# Editing an antibody Fv against a thioredoxin-like fold protein

The target is a thioredoxin-like fold domain-containing protein from unclassified Candidatus Omnitrophota.

Target sequence (residues named without a prefix): MPIKTVEMICLPCNKCEGVEVKVREMIRNIEMINRIKILFEFKHTKTLQDITRYSLNPSQTPAILINGNVECAGKVDFILFKRRLEAIQKSC

Starting Fv (heavy chain H: and light chain L:, each numbered sequentially): VH: EVQLVESGGGLVQPGGSLRLSCAASGFTLSYYDIHWVRQAPGKGLEWVASIEVYDDDTYYADSVKGRFTISADTSKNTAYLQMNSLRAEDTAVYYCARLTYLALGTALAYWGQGTLVTVSS VL: DIQMTQSPSSLSASVGDRVTITCRASQSIGDDLAWYQQKPGKAPKLLIYSASNLQSGVPSRFSGSRSGTDFTLTISSLQPEDFATYYCQQRVTIDTITFGQGTKVEIK

This is the structural model for those sequences.
């Protein structure tokens, strides 16, 4: 399945701004190389209810979901994330 | 326009210390990573240190661990390389460089002009 | 640690020649390889990222490819401004960057 959606979930206390900037740029690369459109949503959750909906705890944010599946949670290793994006896109 | 300008190079004796600066403009330093890469006279490129500025995560080449410290001051949009216990083999032009995540975070798209550090008696 | 071995160390070529430079990784790095051009007294310039993707503003005569752990930079028709030293670089983990030793392309 090609990449259609990427969601980033962040608690207000998390260090998410640098992660968001990096993720948006990486998504832009994937869109350009593959000539596709990816819906990106950045969600600041204010409640534990919003986090538990994704089966996450507060230490697992920032979290990144690709096509609705959690692919990164907590500290984001951008090299591993790059490979995950490429692997998902290639499997289509 | 993204720009990186190194400063602080000079002549220093073995065992001495020096602090290099990398002044950034055209982007917000706290959202990116800064890397120091050096080149000894007539030699190739050698990675030295990296900082993920937002997280304050730092990484070092084995040749400089324990002697060099990379840091950043986001209020000045400037990264630093503190070099202690300098050795003759640290003589090089030191570049600061930035990744772009448009290149998937694996490649150094922006470089400064370099600053020369000479370690000799 | 991952070693990057470039070959040749230097080469001589004429304007219009097809030039190939190789870089071998000591273990798998996937496509996580970049190529740089450096002229004397200047900072390196990014040419290719992720093994085969051309950086913005780089002429199309430059191309990159991978076969296993062997990576190739090709200049299809060498131009006068292409006489320089070329470096490969890997970043397969966030905590390490490694360059090849360089390949000097000289005028014949």
């Amino acid at each position: 399945m090609p990449i259609k959606t990427v969601e980033m979930i962040c608690l207000p206390c998390n260090k998410c701004e640098g992660v968001e900037v990096k993720v948006r740029e990486m998504i832009r690369n994937i869109e350009m190389i593959n000539r596709i459109k990816i819906l990106f949503e950045f969600k600041h959750t204010k409640t534990l209810q919003d986090i538990t909906r994704y089966s996450l705890n507060p230490s697992q944010t920032p979290a990144i979901l690709i096509n609705g599946n959690v692919e990164c949670a907590g500290k984001v290793d951008f090299i591993l994330f790059k490979r995950r994006l490429e692997a998902i896109q290639k499997s289509c | 326009e993204v720009q990186l300008v190194e400063s602080g190079g000079g002549l220093v004796q073995p065992g001495g210390s020096l602090r290099l600066s990398c002044a950034a403009s055209g982007f917000t330093l706290s959202y990116y990573d800064i890397h120091w890469v050096r080149q000894a006279p007539g030699k190739g490129l050698e990675w030295v240190a990296s900082i993920e500025v937002y997280d304050d995560d730092t990484y070092y080449a084995d040749s400089v661990k324990g002697r060099f410290t990379i840091s950043a001051d986001t209020s000045k949009n400037t990264a630093y390389l503190q070099m202690n216990s300098l050795r003759a083999e640290d003589t090089a032009v030191y570049y600061c460089a930035r990744l772009t995540y448009l290149a998937l975070g694996t490649a150094l798209a922006y470089w400064g002009q370099g600053t020369l550090v000479t370690v000799s008696s | 640690d991952i070693q990057m071995t470039q070959s040749p160390s230097s080469l001589s070529a004429s304007v219009g020649d097809r030039v190939t430079i190789t870089c071998r990784a000591s273990q798998s790095i996937g496509d996580d390889l970049a190529w740089y051009q450096q002229k004397p007294g200047k900072a390196p310039k990014l040419l290719i990222y992720s093994a085969s993707n051309l950086q913005s503003g780089v002429p199309s005569r430059f191309s990159g490819s991978r076969s296993g752990t062997d990576f190739t930079l090709t200049i299809s028709s060498l131009q006068p401004e292409d006489f320089a030293t070329y470096y490969c670089q890997q970043r397969v983990t966030i905590d390490t960057i490694t360059f090849g030793q360089g390949t000097k392309v000289e005028i014949k």

All structures here are computer models, and the effects on binding are predicted from them rather than measured.

## The heavy-chain loops and light-chain framework

What happens when H:Asp33 to Ser, H:Tyr54 to Ser and L:Tyr49 to His are combined?

The mutant is predicted to be deleterious, so the starting design remains the baseline. There, H:Asp33 forms a salt bridge with Lys22, H:Tyr54 packs against Lys15 and Glu17 and hydrogen-bonds to the latter, and L:Tyr49 hydrogen-bonds to Asn29. Shorter side chains may not reach these partners, but the mutant cannot be placed reliably on the target, so the cause is uncertain.

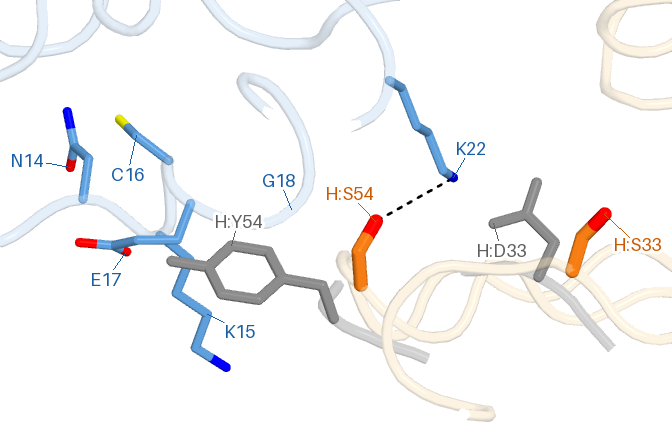
H:Tyr54 to Ser and H:Asp33 to Ser near Lys15, Glu17 and Lys22, with old side chains gray, new ones orange and target residues blue. The close-ups each come from a single predicted structure, whose polar contacts are dashed; the text counts only contacts that most of the models share.

What do H:Val53 to Leu and H:Leu102 to Ala do together?

The pair is predicted to be beneficial, and both edits enter the baseline. Neither residue at H:53, in CDR-H2, touches the target steadily. In CDR-H3, alanine gives up leucine's packing against Glu25 and Arg28 but keeps the backbone hydrogen bond to Asn29. Elsewhere, H:Asp33 loses its salt bridge and H:Tyr54 leaves Lys15. These losses do not explain the gain, and neither edit can be credited alone.

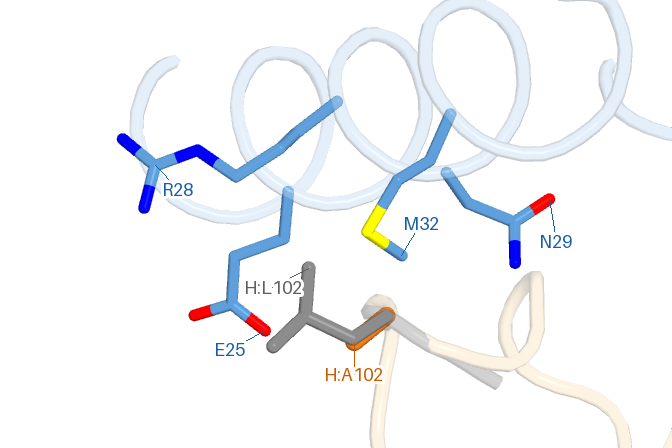
H:Leu102 to Ala beside Glu25, Arg28 and Asn29.

## The light chain at the target's Ile79 and Arg83

How does L:Gly30 to Tyr fare?

This edit is predicted to be beneficial and is carried forward. The glycine in CDR-L1 has no steady contact, whereas tyrosine packs against Arg83. An aromatic ring suits arginine's flat, charged end and aliphatic stem, which probably accounts for the gain.

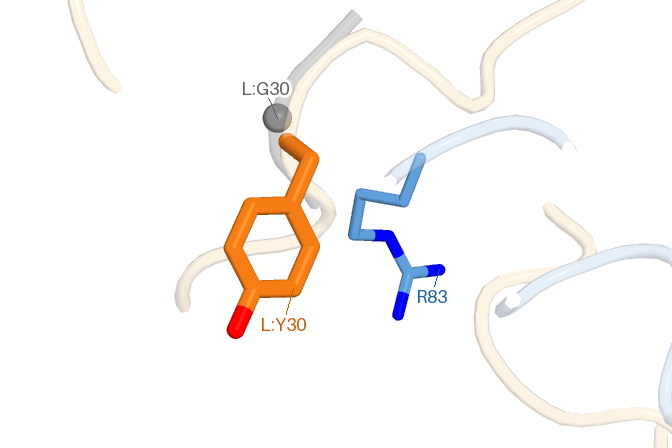
L:Gly30 to Tyr beside Arg83.

What is the effect of L:Arg91 to Leu?

It is predicted to be strongly deleterious, and the arginine stays. Both side chains pack against Ile79 from CDR-L3, and the mutant even gains a salt bridge between H:Glu52 and Lys75. The contacts do not explain the drop.

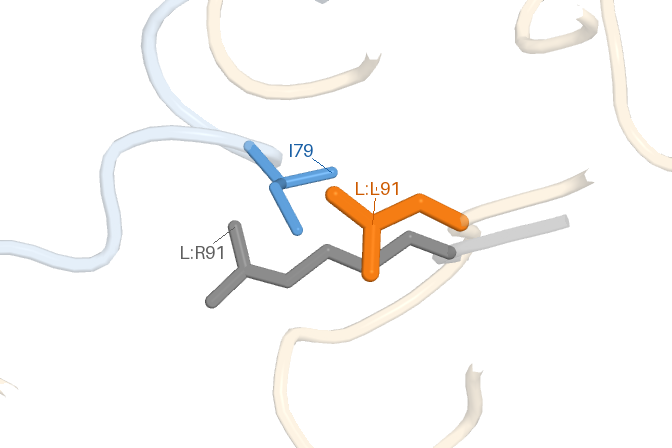
L:Arg91 to Leu beside Ile79.

## The heavy chain along the target's helices

What follows from H:Ala102 to Pro?

A strongly deleterious effect is predicted, so alanine is kept. Proline packs against Glu25 but loses the backbone hydrogen bond to Asn29. H:Tyr31 and H:Tyr32 also lose Lys22, and H:Tyr101 loses Met26, though contacts with Lys75 and Asp77 appear elsewhere. Proline is rigid and lacks a backbone NH, so it may disrupt a loop arrangement that both leucine and alanine allow.

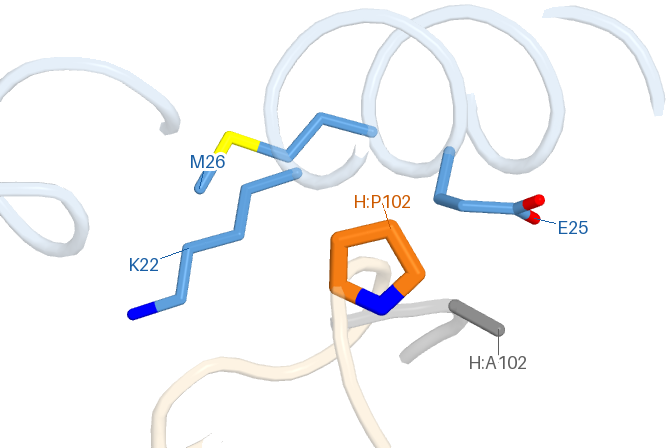
H:Ala102 to Pro near Lys22, Glu25 and Met26.

How does the design respond to H:Leu104 to Lys?

The edit is predicted to be deleterious and is dropped. Leucine in this CDR-H3 position packs against Met26, Asn29, Ile30 and Lys82. Lysine keeps Met26 and Lys82, hydrogen-bonds to Asn29 and forms a salt bridge with Glu86, but loses Ile30. The new polar bonds apparently cannot make up for placing a charge in a partly hydrophobic site.

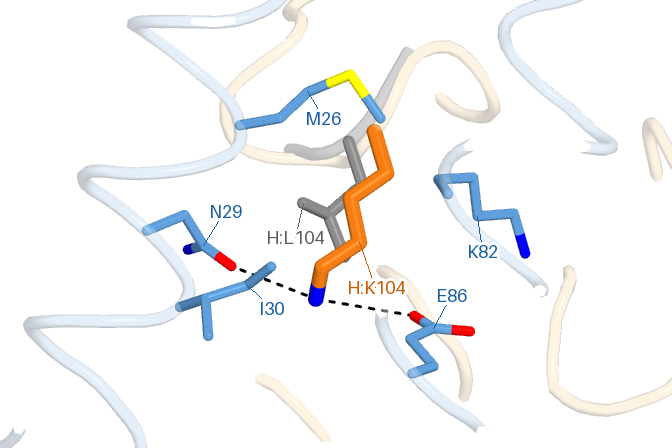
H:Leu104 to Lys among Met26, Asn29, Ile30, Lys82 and Glu86.

What about H:Tyr31 to Asn, H:Leu104 to Phe and H:Thr106 to Gly together?

This combination is predicted to be strongly deleterious, leaving the baseline unchanged. In CDR-H1, asparagine still packs against Glu17, Gly18 and Val21, but a hydrogen bond to the Gly18 backbone replaces those to Glu17 and Lys22. Phenylalanine keeps only Lys82 of leucine's partners, and glycine loses threonine's packing on that same lysine. Any of these changes could contribute.

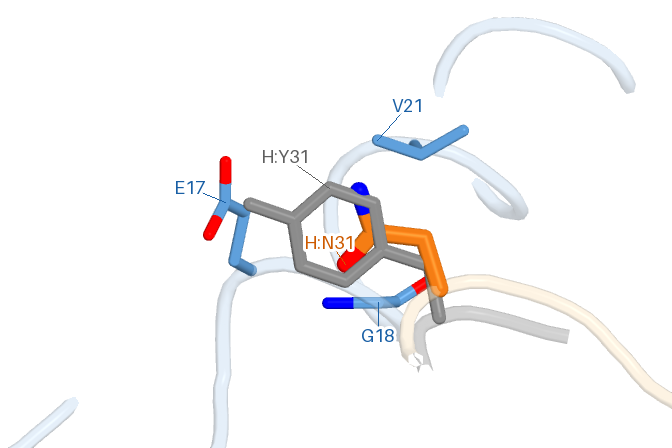
H:Tyr31 to Asn beside Glu17, Gly18 and Val21.

What does H:Leu104 to Val do?

Valine is predicted to be deleterious, so leucine remains. It packs against Met26 and Lys82 but misses Asn29 and Ile30, and H:Thr106 loses Lys82. Although hydrophobic, valine seems too short to span the site.

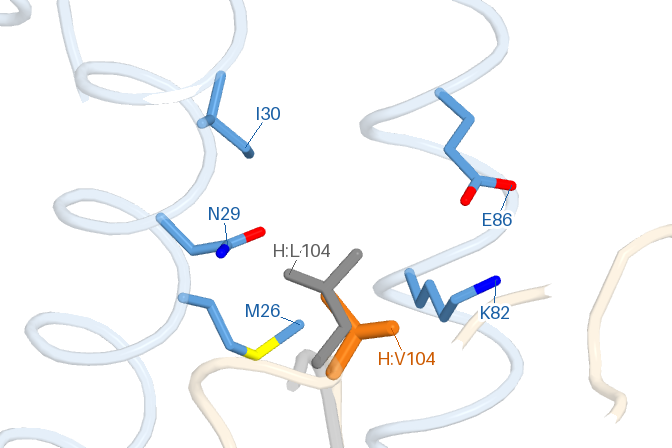
H:Leu104 to Val among Met26, Asn29, Ile30 and Lys82.

How do H:Asp55 to Glu and H:Tyr101 to Met fare as a pair?

They are predicted to be strongly deleterious, and neither is kept. In CDR-H2, glutamate trades aspartate's salt bridge with Lys75 for packing against it and a hydrogen bond to the Val76 backbone. In CDR-H3, methionine retains tyrosine's packing on Lys22, Glu25 and Met26 but loses Phe78. H:Ala102 also loses its bond to Asn29. Either the missing charge pair or the missing aromatic contact could be responsible.

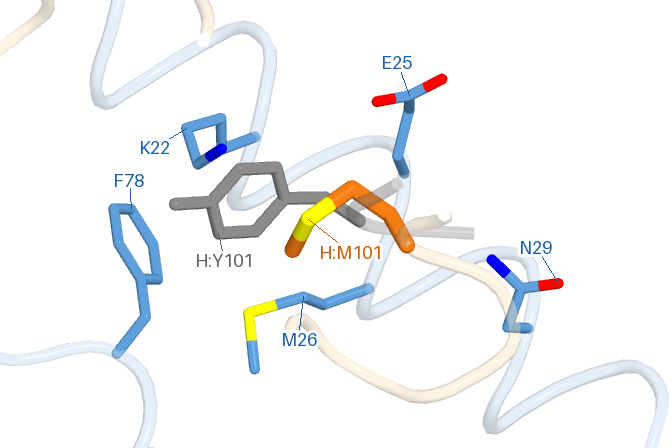
H:Tyr101 to Met among Lys22, Glu25, Met26 and Phe78.

What comes of H:Tyr54 to Asn with H:Tyr101 to Asn?

The prediction is strongly deleterious, and both tyrosines stay. In this baseline, H:Tyr54 packs against Val19 and hydrogen-bonds to the Val76 backbone, while its replacement only grazes Lys15, Gly18 and Val19. H:Asn101 keeps just Glu25, losing Lys22, Met26 and Phe78. Small polar side chains probably leave these surfaces poorly covered, though the two effects cannot be separated.

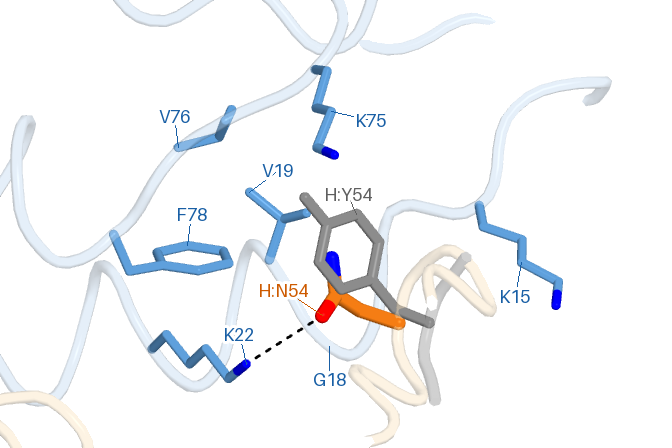
H:Tyr54 to Asn near Lys15, Gly18, Val19 and Val76.

## CDR-H2 and the light-chain contacts

What is the effect of H:Asp56 to Asn?

It is predicted to be neutral and is not adopted. Aspartate only brushes Lys15, and asparagine makes no steady contact. Removing this charge seems to cost little in the current baseline.

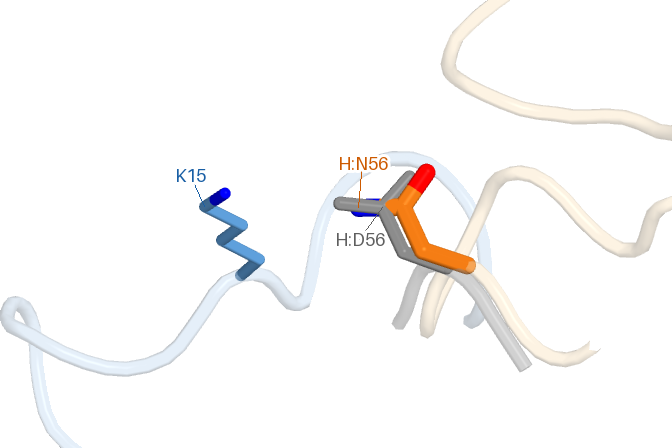
H:Asp56 to Asn near Lys15.

What happens with L:Asp32 to Trp and L:Ser50 to Gly?

Together they are predicted to be strongly deleterious, and both are discarded. L:Asp32 in CDR-L1 forms salt bridges with Lys82 and Arg83, while L:Ser50 in CDR-L2 lightly touches Lys82 and Glu86. No reliable bound arrangement emerges for the mutant. Replacing a well-paired acid with a bulky neutral ring is a plausible cause, but the glycine may also matter.

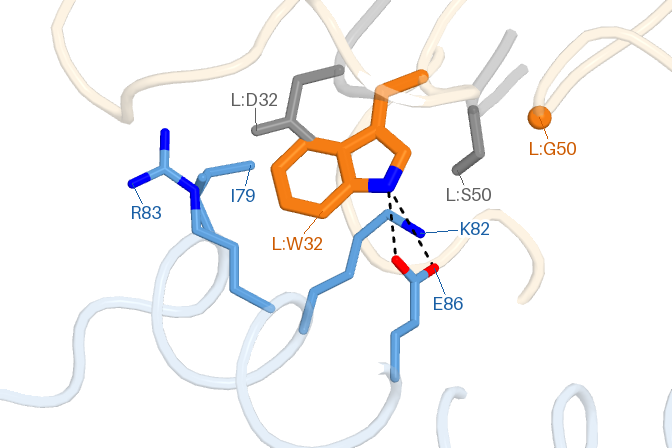
L:Asp32 to Trp and L:Ser50 to Gly near Lys82, Arg83 and Glu86.

How does L:Tyr49 to Gln fare?

A strongly deleterious effect is predicted, so this framework tyrosine is retained. It hydrogen-bonds to Asn29, which glutamine hardly reaches. Glutamine can form hydrogen bonds too, so the rigid ring may be what holds a polar group in the right place.

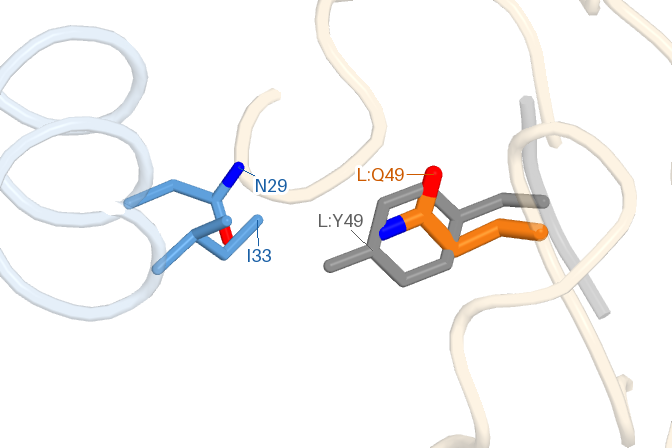
L:Tyr49 to Gln near Asn29 and Ile33.

## CDR-H3 and the neighbouring light-chain loops

What does H:Tyr101 to Ile do?

Isoleucine is predicted to be strongly deleterious and is not kept. It packs only against Glu25, losing Lys22, Met26 and Phe78, and H:Leu104 slips away from Ile30. Methionine and asparagine also missed Phe78, which suggests that this site needs the reach and flat face of a ring.

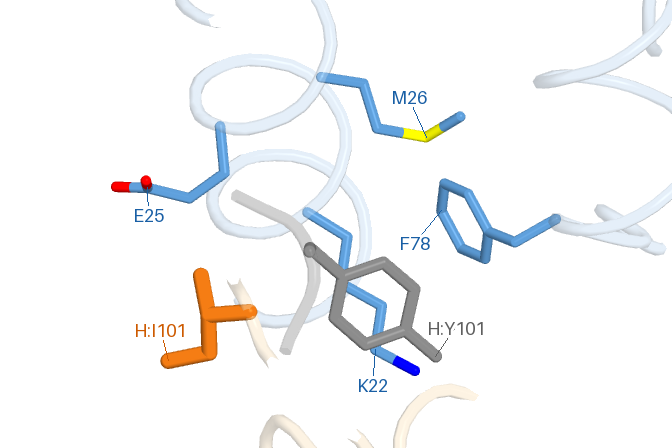
H:Tyr101 to Ile among Lys22, Glu25, Met26 and Phe78.

How does the design respond to H:Leu104 to Ile?

The swap is predicted to be deleterious, and the baseline holds. Isoleucine keeps Met26 and Lys82 and adds Glu25, but loses Asn29 and Ile30, while H:Thr106 loses Lys82. The two residues are the same size, so shape probably matters: like valine, isoleucine branches close to the backbone.

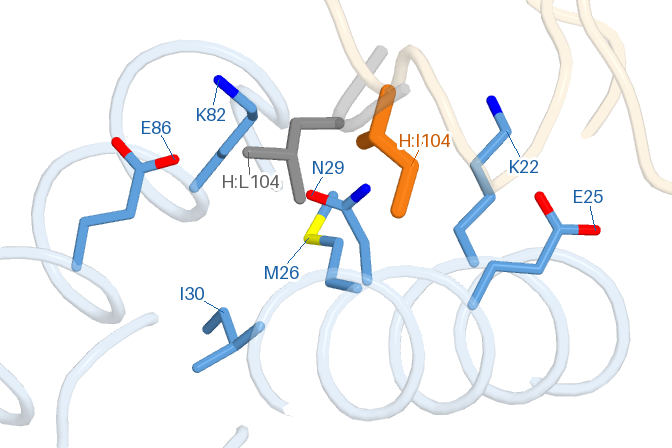
H:Leu104 to Ile among Glu25, Met26, Asn29, Ile30 and Lys82.

What follows from H:Leu104 to Met, L:Asn53 to Arg and L:Ile94 to Thr together?

This mutant is predicted to be beneficial and becomes the baseline. Flexible, nonpolar methionine preserves all of leucine's partners, including Ile30. In CDR-L2, arginine packs against Ile33 where asparagine had no steady contact, and in CDR-L3, threonine keeps isoleucine's packing on Ile79. Hydrogen bonds also appear from H:Tyr54 to the Gly74 backbone and from the H:Ala102 backbone to Glu25. The wider contact may help, but no single edit can take the credit.

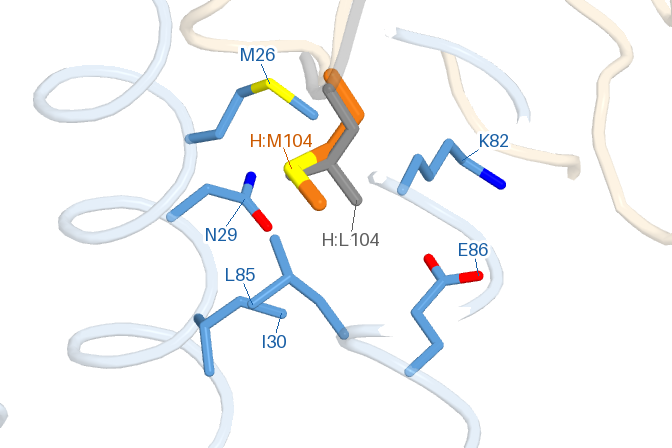
H:Leu104 to Met among Met26, Asn29, Ile30 and Lys82.

What is the effect of H:Gly105 to Ala?

It is predicted to be neutral, and glycine stays. Glycine has no steady contact, and alanine's methyl group only grazes Phe78 and Ile79, apparently too lightly to matter.

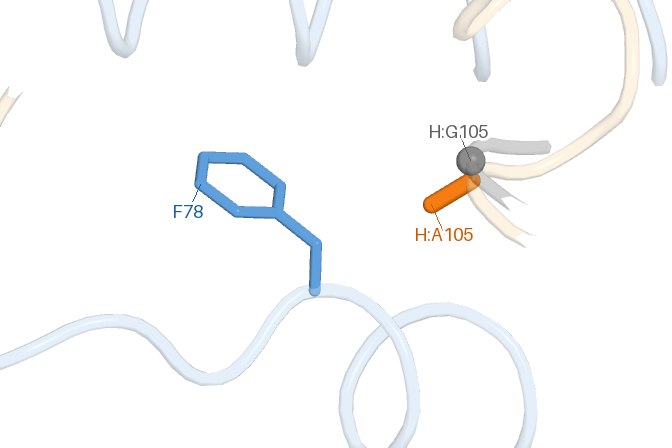
H:Gly105 to Ala near Phe78.

## The whole interface

The best design carries H:Val53 to Leu, H:Leu102 to Ala, H:Leu104 to Met, L:Gly30 to Tyr, L:Asn53 to Arg and L:Ile94 to Thr. It is predicted to be far better than the start, with moderate confidence in the modelled interface.

Its sequence: VH: EVQLVESGGGLVQPGGSLRLSCAASGFTLSYYDIHWVRQAPGKGLEWVASIELYDDDTYYADSVKGRFTISADTSKNTAYLQMNSLRAEDTAVYYCARLTYAAMGTALAYWGQGTLVTVSS VL: DIQMTQSPSSLSASVGDRVTITCRASQSIYDDLAWYQQKPGKAPKLLIYSASRLQSGVPSRFSGSRSGTDFTLTISSLQPEDFATYYCQQRVTTDTITFGQGTKVEIK

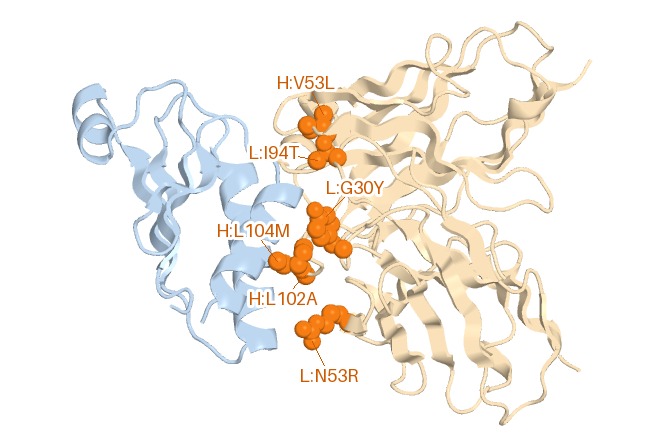
The final complex, with the target pale blue, the binder pale orange and side chains that differ from the start shown as orange spheres.

In CDR-H3, the predictions favor tyrosine at H:101, spanning Lys22, Glu25, Met26 and Phe78, and a backbone at H:102 that can hydrogen-bond to Asn29. At H:104 they favor leucine or methionine, the nonpolar side chains that reach Ile30.

Around this core, they favor L:Tyr30 against Arg83, L:Tyr49 bonded to Asn29 and L:Arg91 beside Ile79. The best design also pairs acids with the target's basic residues, L:Asp32 with Lys82 and Arg83, and H:Asp55 and H:Asp57 with Lys75. It lays H:Tyr31, H:Tyr32 and H:Tyr54 along the stretch from Glu17 to Glu25. None of these acids or heavy-chain tyrosines was edited alone, so their individual value is less certain.

The predictions disfavor proline at H:102, non-aromatic replacements at H:101, lysine or beta-branched residues at H:104, glutamine at L:49 and leucine at L:91. They also argue against trading close packing at the core for a new salt bridge.